Client: The target is a ferredoxin from Nocardia, possibly just one domain of it: MEGRRFYVDRKSCMGTGLCFGTYPNSFEPVAPDQARVRRESAALSELEVAIRNCPTGAIREADSSRGK

My starting binder is an antibody Fv, with heavy (HC) and light (LC) variable domains: VH: EVQLVESGGGLVQPGGSLRLSCAASGFTIRNALIHWVRQAPGKGLEWVGWIWPSNGVTNYADSVKGRFTISADTSKNTAYLQMNSLRAEDTAVYYCARYAEGSPDSPHPILALAYWGQGTLVTVSS VL: DIQMTQSPSSLSASVGDRVTITCRASQDIRKLLAWYQQKPGKAPKLLIYSASRLASGVPSRFSGSGSGTDFTLTISSLQPEDFATYYCQQLFSAPLTFGQGTKVEIK

Computed backbone of the complex, before any changes:
């Protein structure tokens, strides 16, 4: 997982709690309509599944090639 | 084994208050999302709200905002629904519920309320 | 808020019948739709998630279909234990609204 960064797009979060409700080791809410990736405990396999199955596209991987 | 058990329902007068409990076992609520869902007698299901117990973040339906407060005590592995300014239309069976846990090996995570308690009845009547 | 409208509100059927229940969302919810079964005095039981995925332990006579706004729950051959009330729920946007329910009764 080296150099790979994942985040939750605030604009796409709809207050359902699906990501942190389904994958509590990888996600947690910071507001009713916003979540963050729990980098201290997140599993790469959970993040990849969550990206593939996220209904709004809110869970994303940062473009590591950007500007480099 | 995951279990949720509601308690604290009863008869209360309009304008009164009541606190419901949702005791969890087989998992820690510290890292779980706990929902409250209610059902008026002979009627359908209505989502009330959820809490993330470790940091207290909540979300509520408009019908209960300002009157109901969801809280949790992680040391007791229990969530609570504080209901104030109760009205006749708040008469219902109240359930707590949880999403299914995801699996990193599953190609199709379960995106739905998979675990439910048995419910507790609240009756708001003169 | 997203409104979920089920039809019919109730139906009478015999064992062995094919039963179809519909759920319509007031806006596009993609496939974020669950179906639940509820018997009197019991909590709801999850049947279908993501519009068409069968929950663990649910008999294969249950199936779901749909995407966007129109969704269907089908019971291919009704059994005695299937007489219950069925609810859809959208999980696209809070508040996480349910349909009003469909009661399936013995004819």
């Amino acid at each position: 997982m080296e150099g790979r960064r994942f985040y939750v797009d605030r604009k796409s979060c709809m207050g359902t709690g699906l990501c942190f409700g389904t994958y509590p080791n990888s996600f947690e809410p910071v507001a009713p309509d916003q979540a963050r990736v729990r980098r201290e405990s997140a599993a790469l396999s959970e993040l990849e599944v969550a990206i593939r199955n996220c209904p709004t596209g809110a869970i994303r991987e940062a473009d590591s090639s950007r500007g480099k | 084994e995951v279990q949720l058990v509601e308690s604290g329902g009863g008869l209360v007068q309009p304008g009164g208050s009541l606190r419901l409990s949702c005791a969890a076992s087989g998992f820690t609520i510290r890292n779980a999302l706990i929902h409250w869902v209610r059902q008026a007698p002979g009627k359908g299901l209505e989502w009330v709200g959820w809490i993330w117990p470790s940091n207290g973040v909540t979300n509520y339906a408009d019908s209960v905002k300002g009157r109901f407060t969801i809280s949790a005590d992680t040391s007791k592995n229990t969530a609570y629904l504080q209901m104030n300014s109760l009205r006749a239309e708040d008469t219902a069976v109240y359930y707590c519920a949880r999403y299914a846990e995801g699996s990193p090996d599953s190609p199709h995570p379960i995106l739905a309320l998979a675990y439910w308690g048995q419910g507790t009845l609240v009756t708001v009547s003169s | 808020d997203i409104q979920m409208t089920q039809s019919p509100s109730s139906l009478s059927a015999s064992v062995g019948d094919r039963v179809t229940i519909t759920c319509r969302a007031s806006q596009d919810i993609r496939k974020l739709l669950a179906w639940y079964q509820q018997k009197p005095g019991k909590a709801p039981k999850l049947l279908i998630y993501s519009a068409s995925r069968l929950a663990s332990g649910v008999p294969s006579r249950f199936s779901g279909s749909g995407s966007g706004t129109d969704f269907t729950l089908t019971i291919s051959s009704l059994q005695p234990e299937d007489f219950a009330t069925y609810y859809c729920q959208q999980l696209f946007s809070a508040p996480l609204t349910f349909g009003q329910g469909t009661k399936v009764e013995i004819k």

Where does it sit?

Consultant: It covers the target's Met14 to Pro32 stretch and a second patch between Ala43 and Gly57, both containing helix and loop. Numbering runs sequentially along each chain, without an antibody scheme. All structures and outcomes here are computed predictions, untested by experiment.

Client: What happens with HC Leu33Met and LC Arg30Gly?

Consultant: Predicted binding is weaker. HC Leu33, in CDR-H1, rests against target Gly17, Phe20 and Gly21, while LC Arg30, in CDR-L1, hydrogen-bonds to the target's Pro55 backbone. The variant has no reliable pose, and either mutation could be responsible.

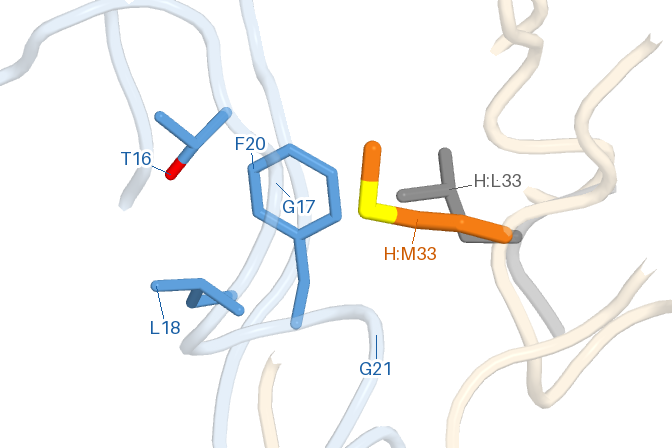
HC Leu33Met, overlaid on the earlier pose near target Gly17, Phe20 and Gly21, with the old side chain gray, the new orange and the target blue. The close-ups each come from a single predicted structure, whose polar contacts are dashed; the discussion ignores those that don't recur across predictions.

Client: And HC Leu111Phe with LC Leu32Ala?

Consultant: This pair is expected to enhance affinity and becomes the incumbent. In CDR-H3, Leu111 touches only target Leu18, whereas Phe also reaches Thr22, Tyr23, Asn53, Cys54 and Pro55. LC Ala32 keeps the contact with target Pro55. The smaller residue may leave room for the ring, but their contributions cannot be separated.

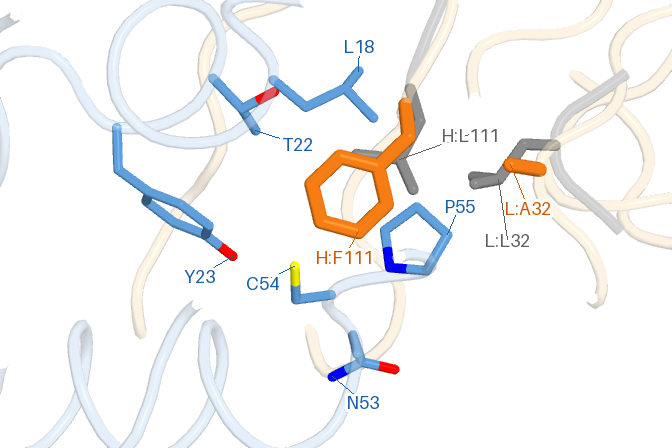
HC Leu111Phe and LC Leu32Ala with target Leu18, Thr22, Tyr23, Asn53, Cys54 and Pro55.

Client: What about HC Ser103Gln and LC Leu96Tyr?

Consultant: They are expected to reduce affinity. HC 103 only grazes target Tyr23 either way. In CDR-L3, Leu96 lies against target Thr16, and Tyr adds hydrogen bonds to the backbone of Gly15, Thr16 and Gly17. However, HC Trp50 and Asn59 lose theirs to target Gly15, so the bulky ring may displace better interactions.

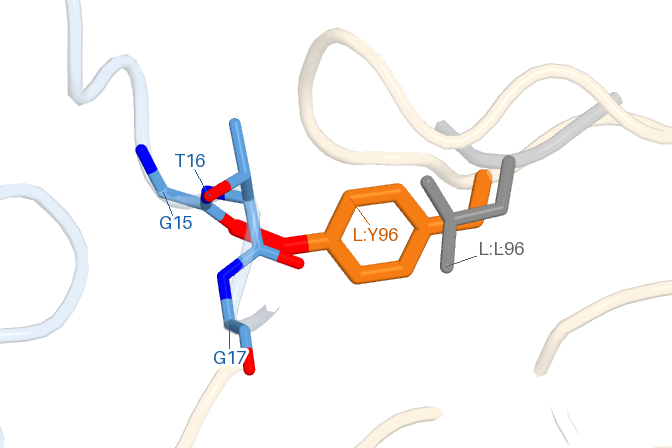
LC Leu96Tyr beside target Gly15, Thr16 and Gly17.

Client: How does HC Leu33Ile with HC His108Ser fare?

Consultant: Predicted binding is much weaker, with no dependable pose. HC His108 hardly contacts target Asn53, so suspicion falls on HC 33, where isoleucine's branch near the backbone may fit poorly against the target glycines. That remains an inference.

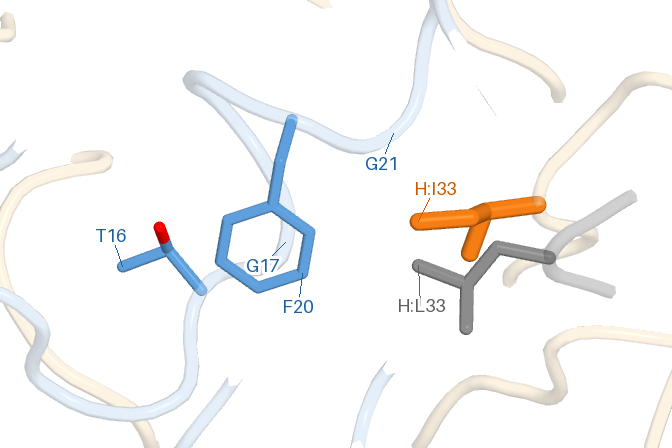
HC Leu33Ile near target Gly17, Phe20 and Gly21.

Client: And HC Pro109Tyr alone?

Consultant: The mutation is expected to reduce affinity. This CDR-H3 proline sits against target Tyr23, Val49 and Asn53. Tyrosine trades the Asn53 contact for Thr22, and may be too large for the space between the target's helices.

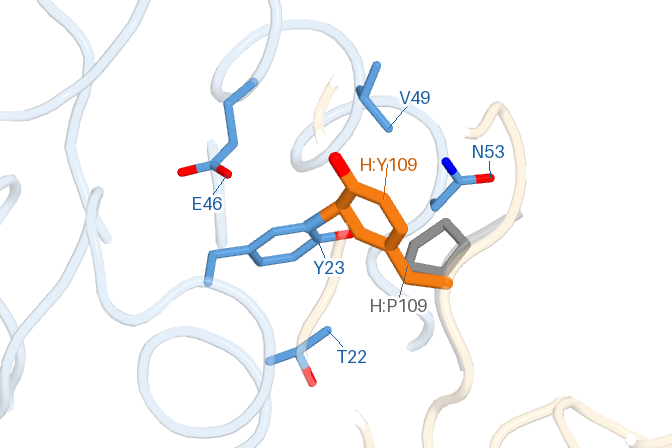
HC Pro109Tyr among target Thr22, Tyr23, Val49 and Asn53.

Client: What does HC Tyr99Phe do?

Consultant: It weakens predicted binding. Tyr99, in CDR-H3, hydrogen-bonds to the target's Thr16 backbone and contacts Gly17, Leu18 and Gly21. Phe loses the bond and the Gly17 contact. Only a hydroxyl differs, so that group probably anchors the ring.

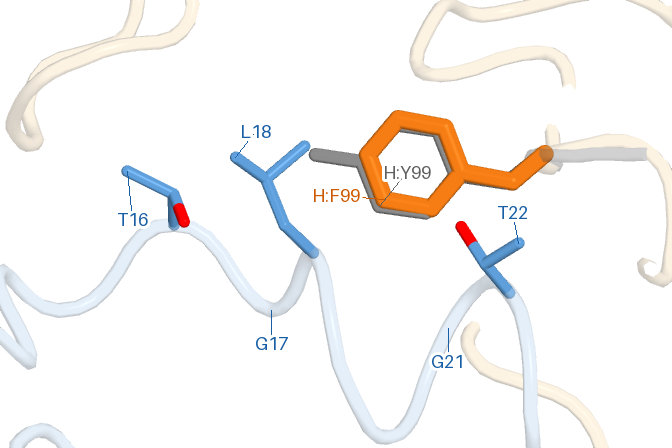
HC Tyr99Phe with target Thr16, Gly17, Leu18 and Gly21.

Client: How about LC Arg30Ile and LC Leu91Phe?

Consultant: A large reduction in affinity is expected, and the pose is uncertain. Isoleucine cannot replace LC Arg30's hydrogen bonds to the backbone of target Pro55 and Thr56. Phe might also crowd target Leu18, which LC Leu91 touches. Neither effect is isolated.

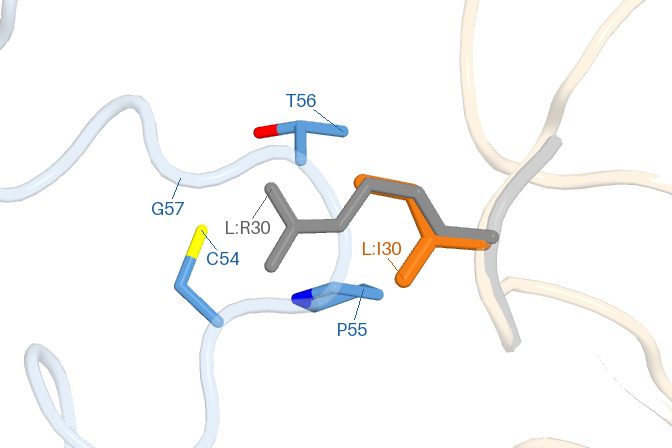
LC Arg30Ile, overlaid on the earlier pose near target Pro55 and Thr56.

Client: And HC Trp50Gln?

Consultant: Predicted binding is far weaker, and no trustworthy pose emerges. Trp50, in CDR-H2, hydrogen-bonds to the target's Gly15 backbone while lying against Phe20 and Pro32. Glutamine can donate a hydrogen bond but lacks the broad ring that probably secures this patch.

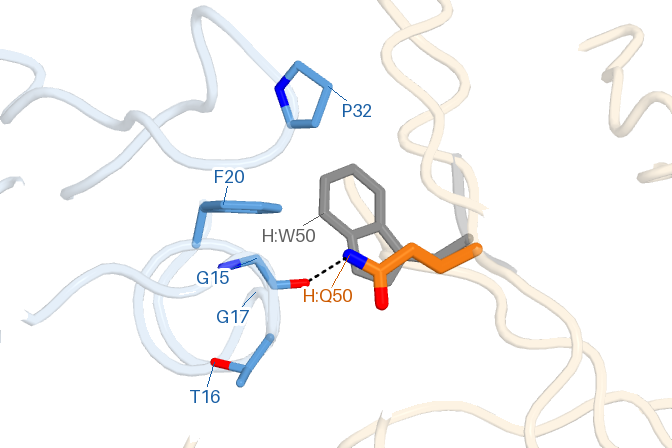
HC Trp50Gln near target Gly15, Phe20 and Pro32.

Client: What comes of HC Phe111Asp with LC Leu96Ala?

Consultant: Expected affinity is about unchanged, so the incumbent stays. HC Asp111 retains only the target Pro55 contact, and LC Ala96 just brushes Thr16. Meanwhile HC Tyr99 reaches target Thr22, and the LC Leu91 backbone bonds to Thr16. These gains may compensate, but the contacts do not fully explain the tie. Phe111 appears not to be indispensable.

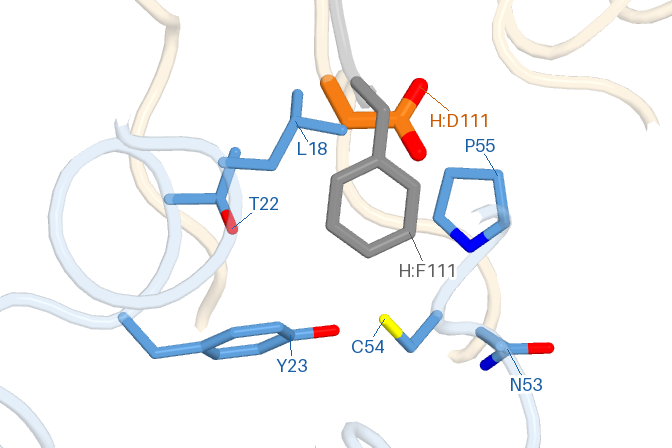
HC Phe111Asp with target Leu18, Thr22, Tyr23, Asn53, Cys54 and Pro55.

Client: And HC Glu101Gln?

Consultant: Predicted binding is stronger, making this the incumbent. Both side chains touch target Pro24 from CDR-H3. Elsewhere, LC Phe92 gains target Pro55, while HC Phe111 loses Cys54 and LC Arg30 loses its Thr56 bond. These shifts explain little; perhaps a neutral amide costs less than a charge beside the nonpolar proline.

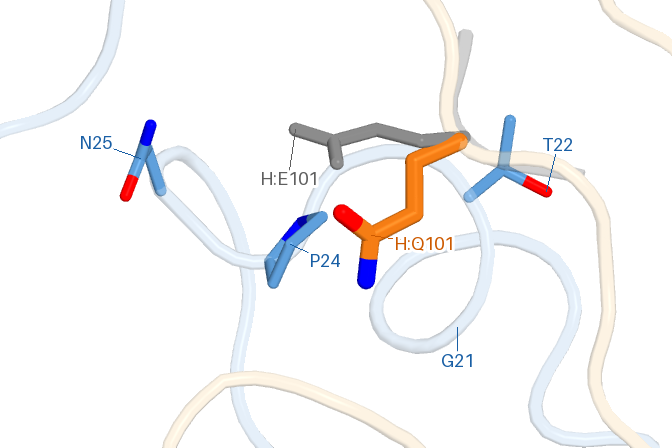
HC Glu101Gln near target Thr22 and Pro24.

Client: What about HC Asn31Tyr and HC Asn59Ala?

Consultant: Together they are expected to reduce affinity. Asn31, in CDR-H1, scarcely touches target Pro24, whereas Tyr reaches Arg38. In CDR-H2, Ala59 gives up asparagine's hydrogen bond to the target's Gly15 backbone and most of its Pro32 contact, a plausible cause of the loss.

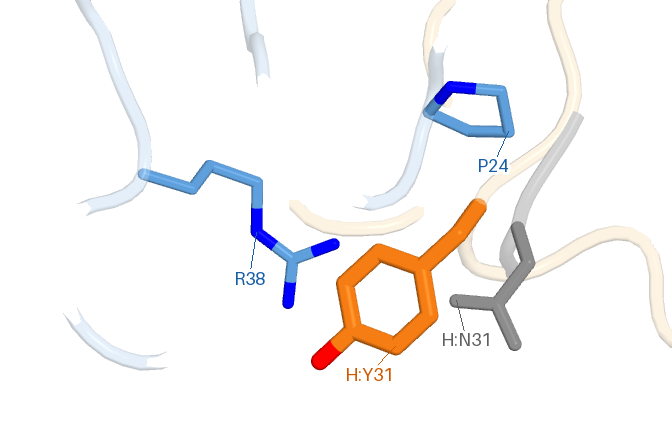
HC Asn31Tyr with target Pro24 and Arg38.

Client: How do HC Leu33Phe and LC Phe92Leu fare?

Consultant: Predicted binding falls sharply, with no credible pose. LC Phe92, in CDR-L3, covers target Pro55 and Thr56, and leucine offers less surface. At HC 33, a ring may be too bulky against target Gly17 and Gly21. This trial alone cannot distinguish the two.

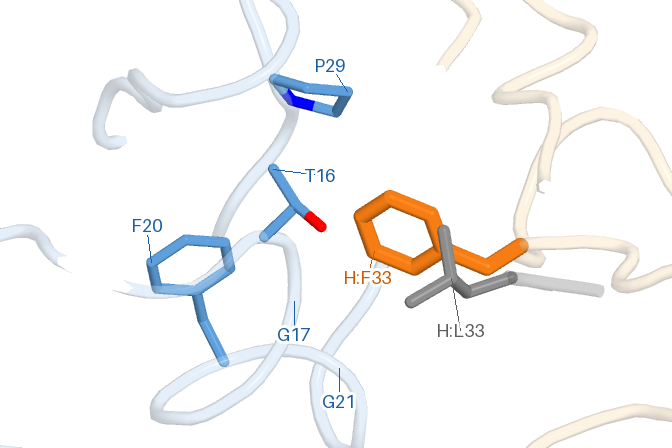
HC Leu33Phe near target Gly17, Phe20 and Gly21.

Client: And HC Asn31Tyr with HC Val57Ile?

Consultant: Predicted binding is essentially the same, and neither is kept. HC Tyr31 again meets target Arg38. Ile57, in CDR-H2, adds target Val30 to valine's contacts with Pro29, Ala31 and Pro32. The tie points to Asn59Ala as the earlier liability, unless Ile57 masks a cost of Tyr31.

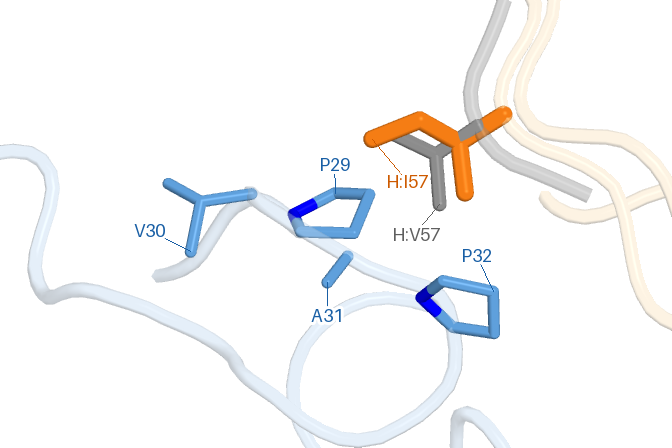
HC Val57Ile along target Pro29, Val30, Ala31 and Pro32.

Client: What happens with HC Pro109Ala and LC Phe92Leu?

Consultant: They are expected to enhance affinity, giving a new incumbent. HC Ala109 leaves target Val49 and Asn53 to sit against Thr22 and Tyr23, and its backbone hydrogen-bonds to Tyr23. Unlike proline, alanine has a backbone NH to offer. The loop seems to resettle, with HC Ser103 bonding to target Glu46 and HC Pro104 reaching Ala43. LC Leu92 keeps only target Thr56. Credit cannot be divided, but Leu92 is tolerated here, implicating HC Leu33Phe in the earlier drop.

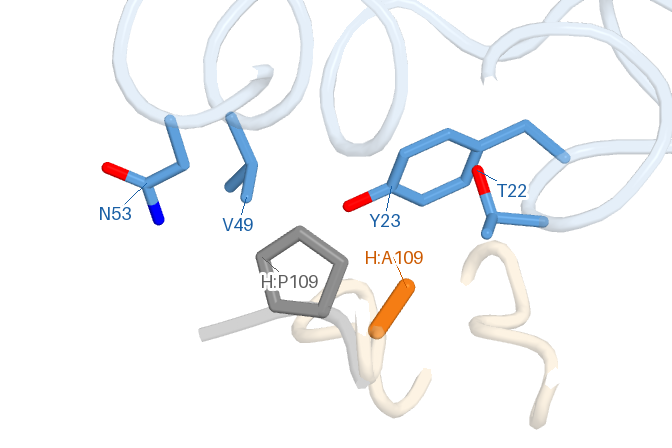
HC Pro109Ala among target Thr22, Tyr23, Val49 and Asn53.

Client: And LC Leu96Gln?

Consultant: No real change in affinity is expected, so leucine stays. Gln keeps the target Thr16 contact and bonds to its backbone, as LC Leu91 now does too. The cost of burying a polar group may cancel those gains.

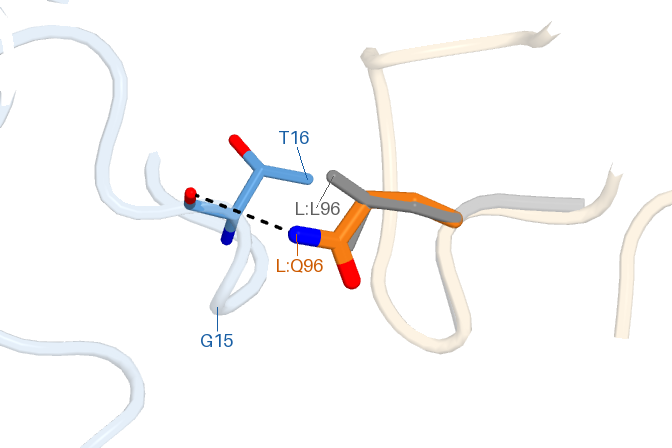
LC Leu96Gln beside target Gly15 and Thr16.

Client: Which design is best overall?

Consultant: The one carrying HC Glu101Gln, Pro109Ala and Leu111Phe with LC Leu32Ala and Phe92Leu. Its predicted binding is far stronger than the start's, and its interface is confidently modelled: VH: EVQLVESGGGLVQPGGSLRLSCAASGFTIRNALIHWVRQAPGKGLEWVGWIWPSNGVTNYADSVKGRFTISADTSKNTAYLQMNSLRAEDTAVYYCARYAQGSPDSPHAIFALAYWGQGTLVTVSS VL: DIQMTQSPSSLSASVGDRVTITCRASQDIRKALAWYQQKPGKAPKLLIYSASRLASGVPSRFSGSGSGTDFTLTISSLQPEDFATYYCQQLLSAPLTFGQGTKVEIK

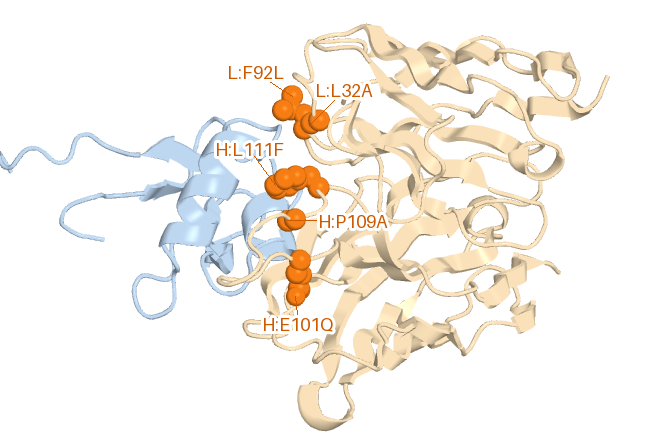
The whole final complex, with the target pale blue, the binder pale orange and side chains that differ from the start as orange spheres.

Client: So what does this target want from a binder?

Consultant: The predictions favor hydrogen bonds to its Gly15 and Thr16 backbone, surrounded by close nonpolar packing. That means Trp at HC 50 and Tyr at HC 99, and probably Asn at HC 59. They also favor keeping HC Leu33 against the target glycines and LC Arg30 at the Pro55 and Thr56 backbone, although those positions change only in paired mutations.

Around target Thr22 to Pro24, they favor neutral Gln at HC 101 and a small residue at HC 109, the latter alongside LC Leu92. HC Phe111 with LC Ala32 suits the surface from target Leu18 to Pro55, though the ring may be replaceable.

They disfavor removing the HC 50 ring or HC 99 hydroxyl, and adding bulk at HC 109 or, less certainly, HC 33 and LC 96. Extra contacts alone do not ensure stronger predicted binding, especially when existing backbone hydrogen bonds are lost.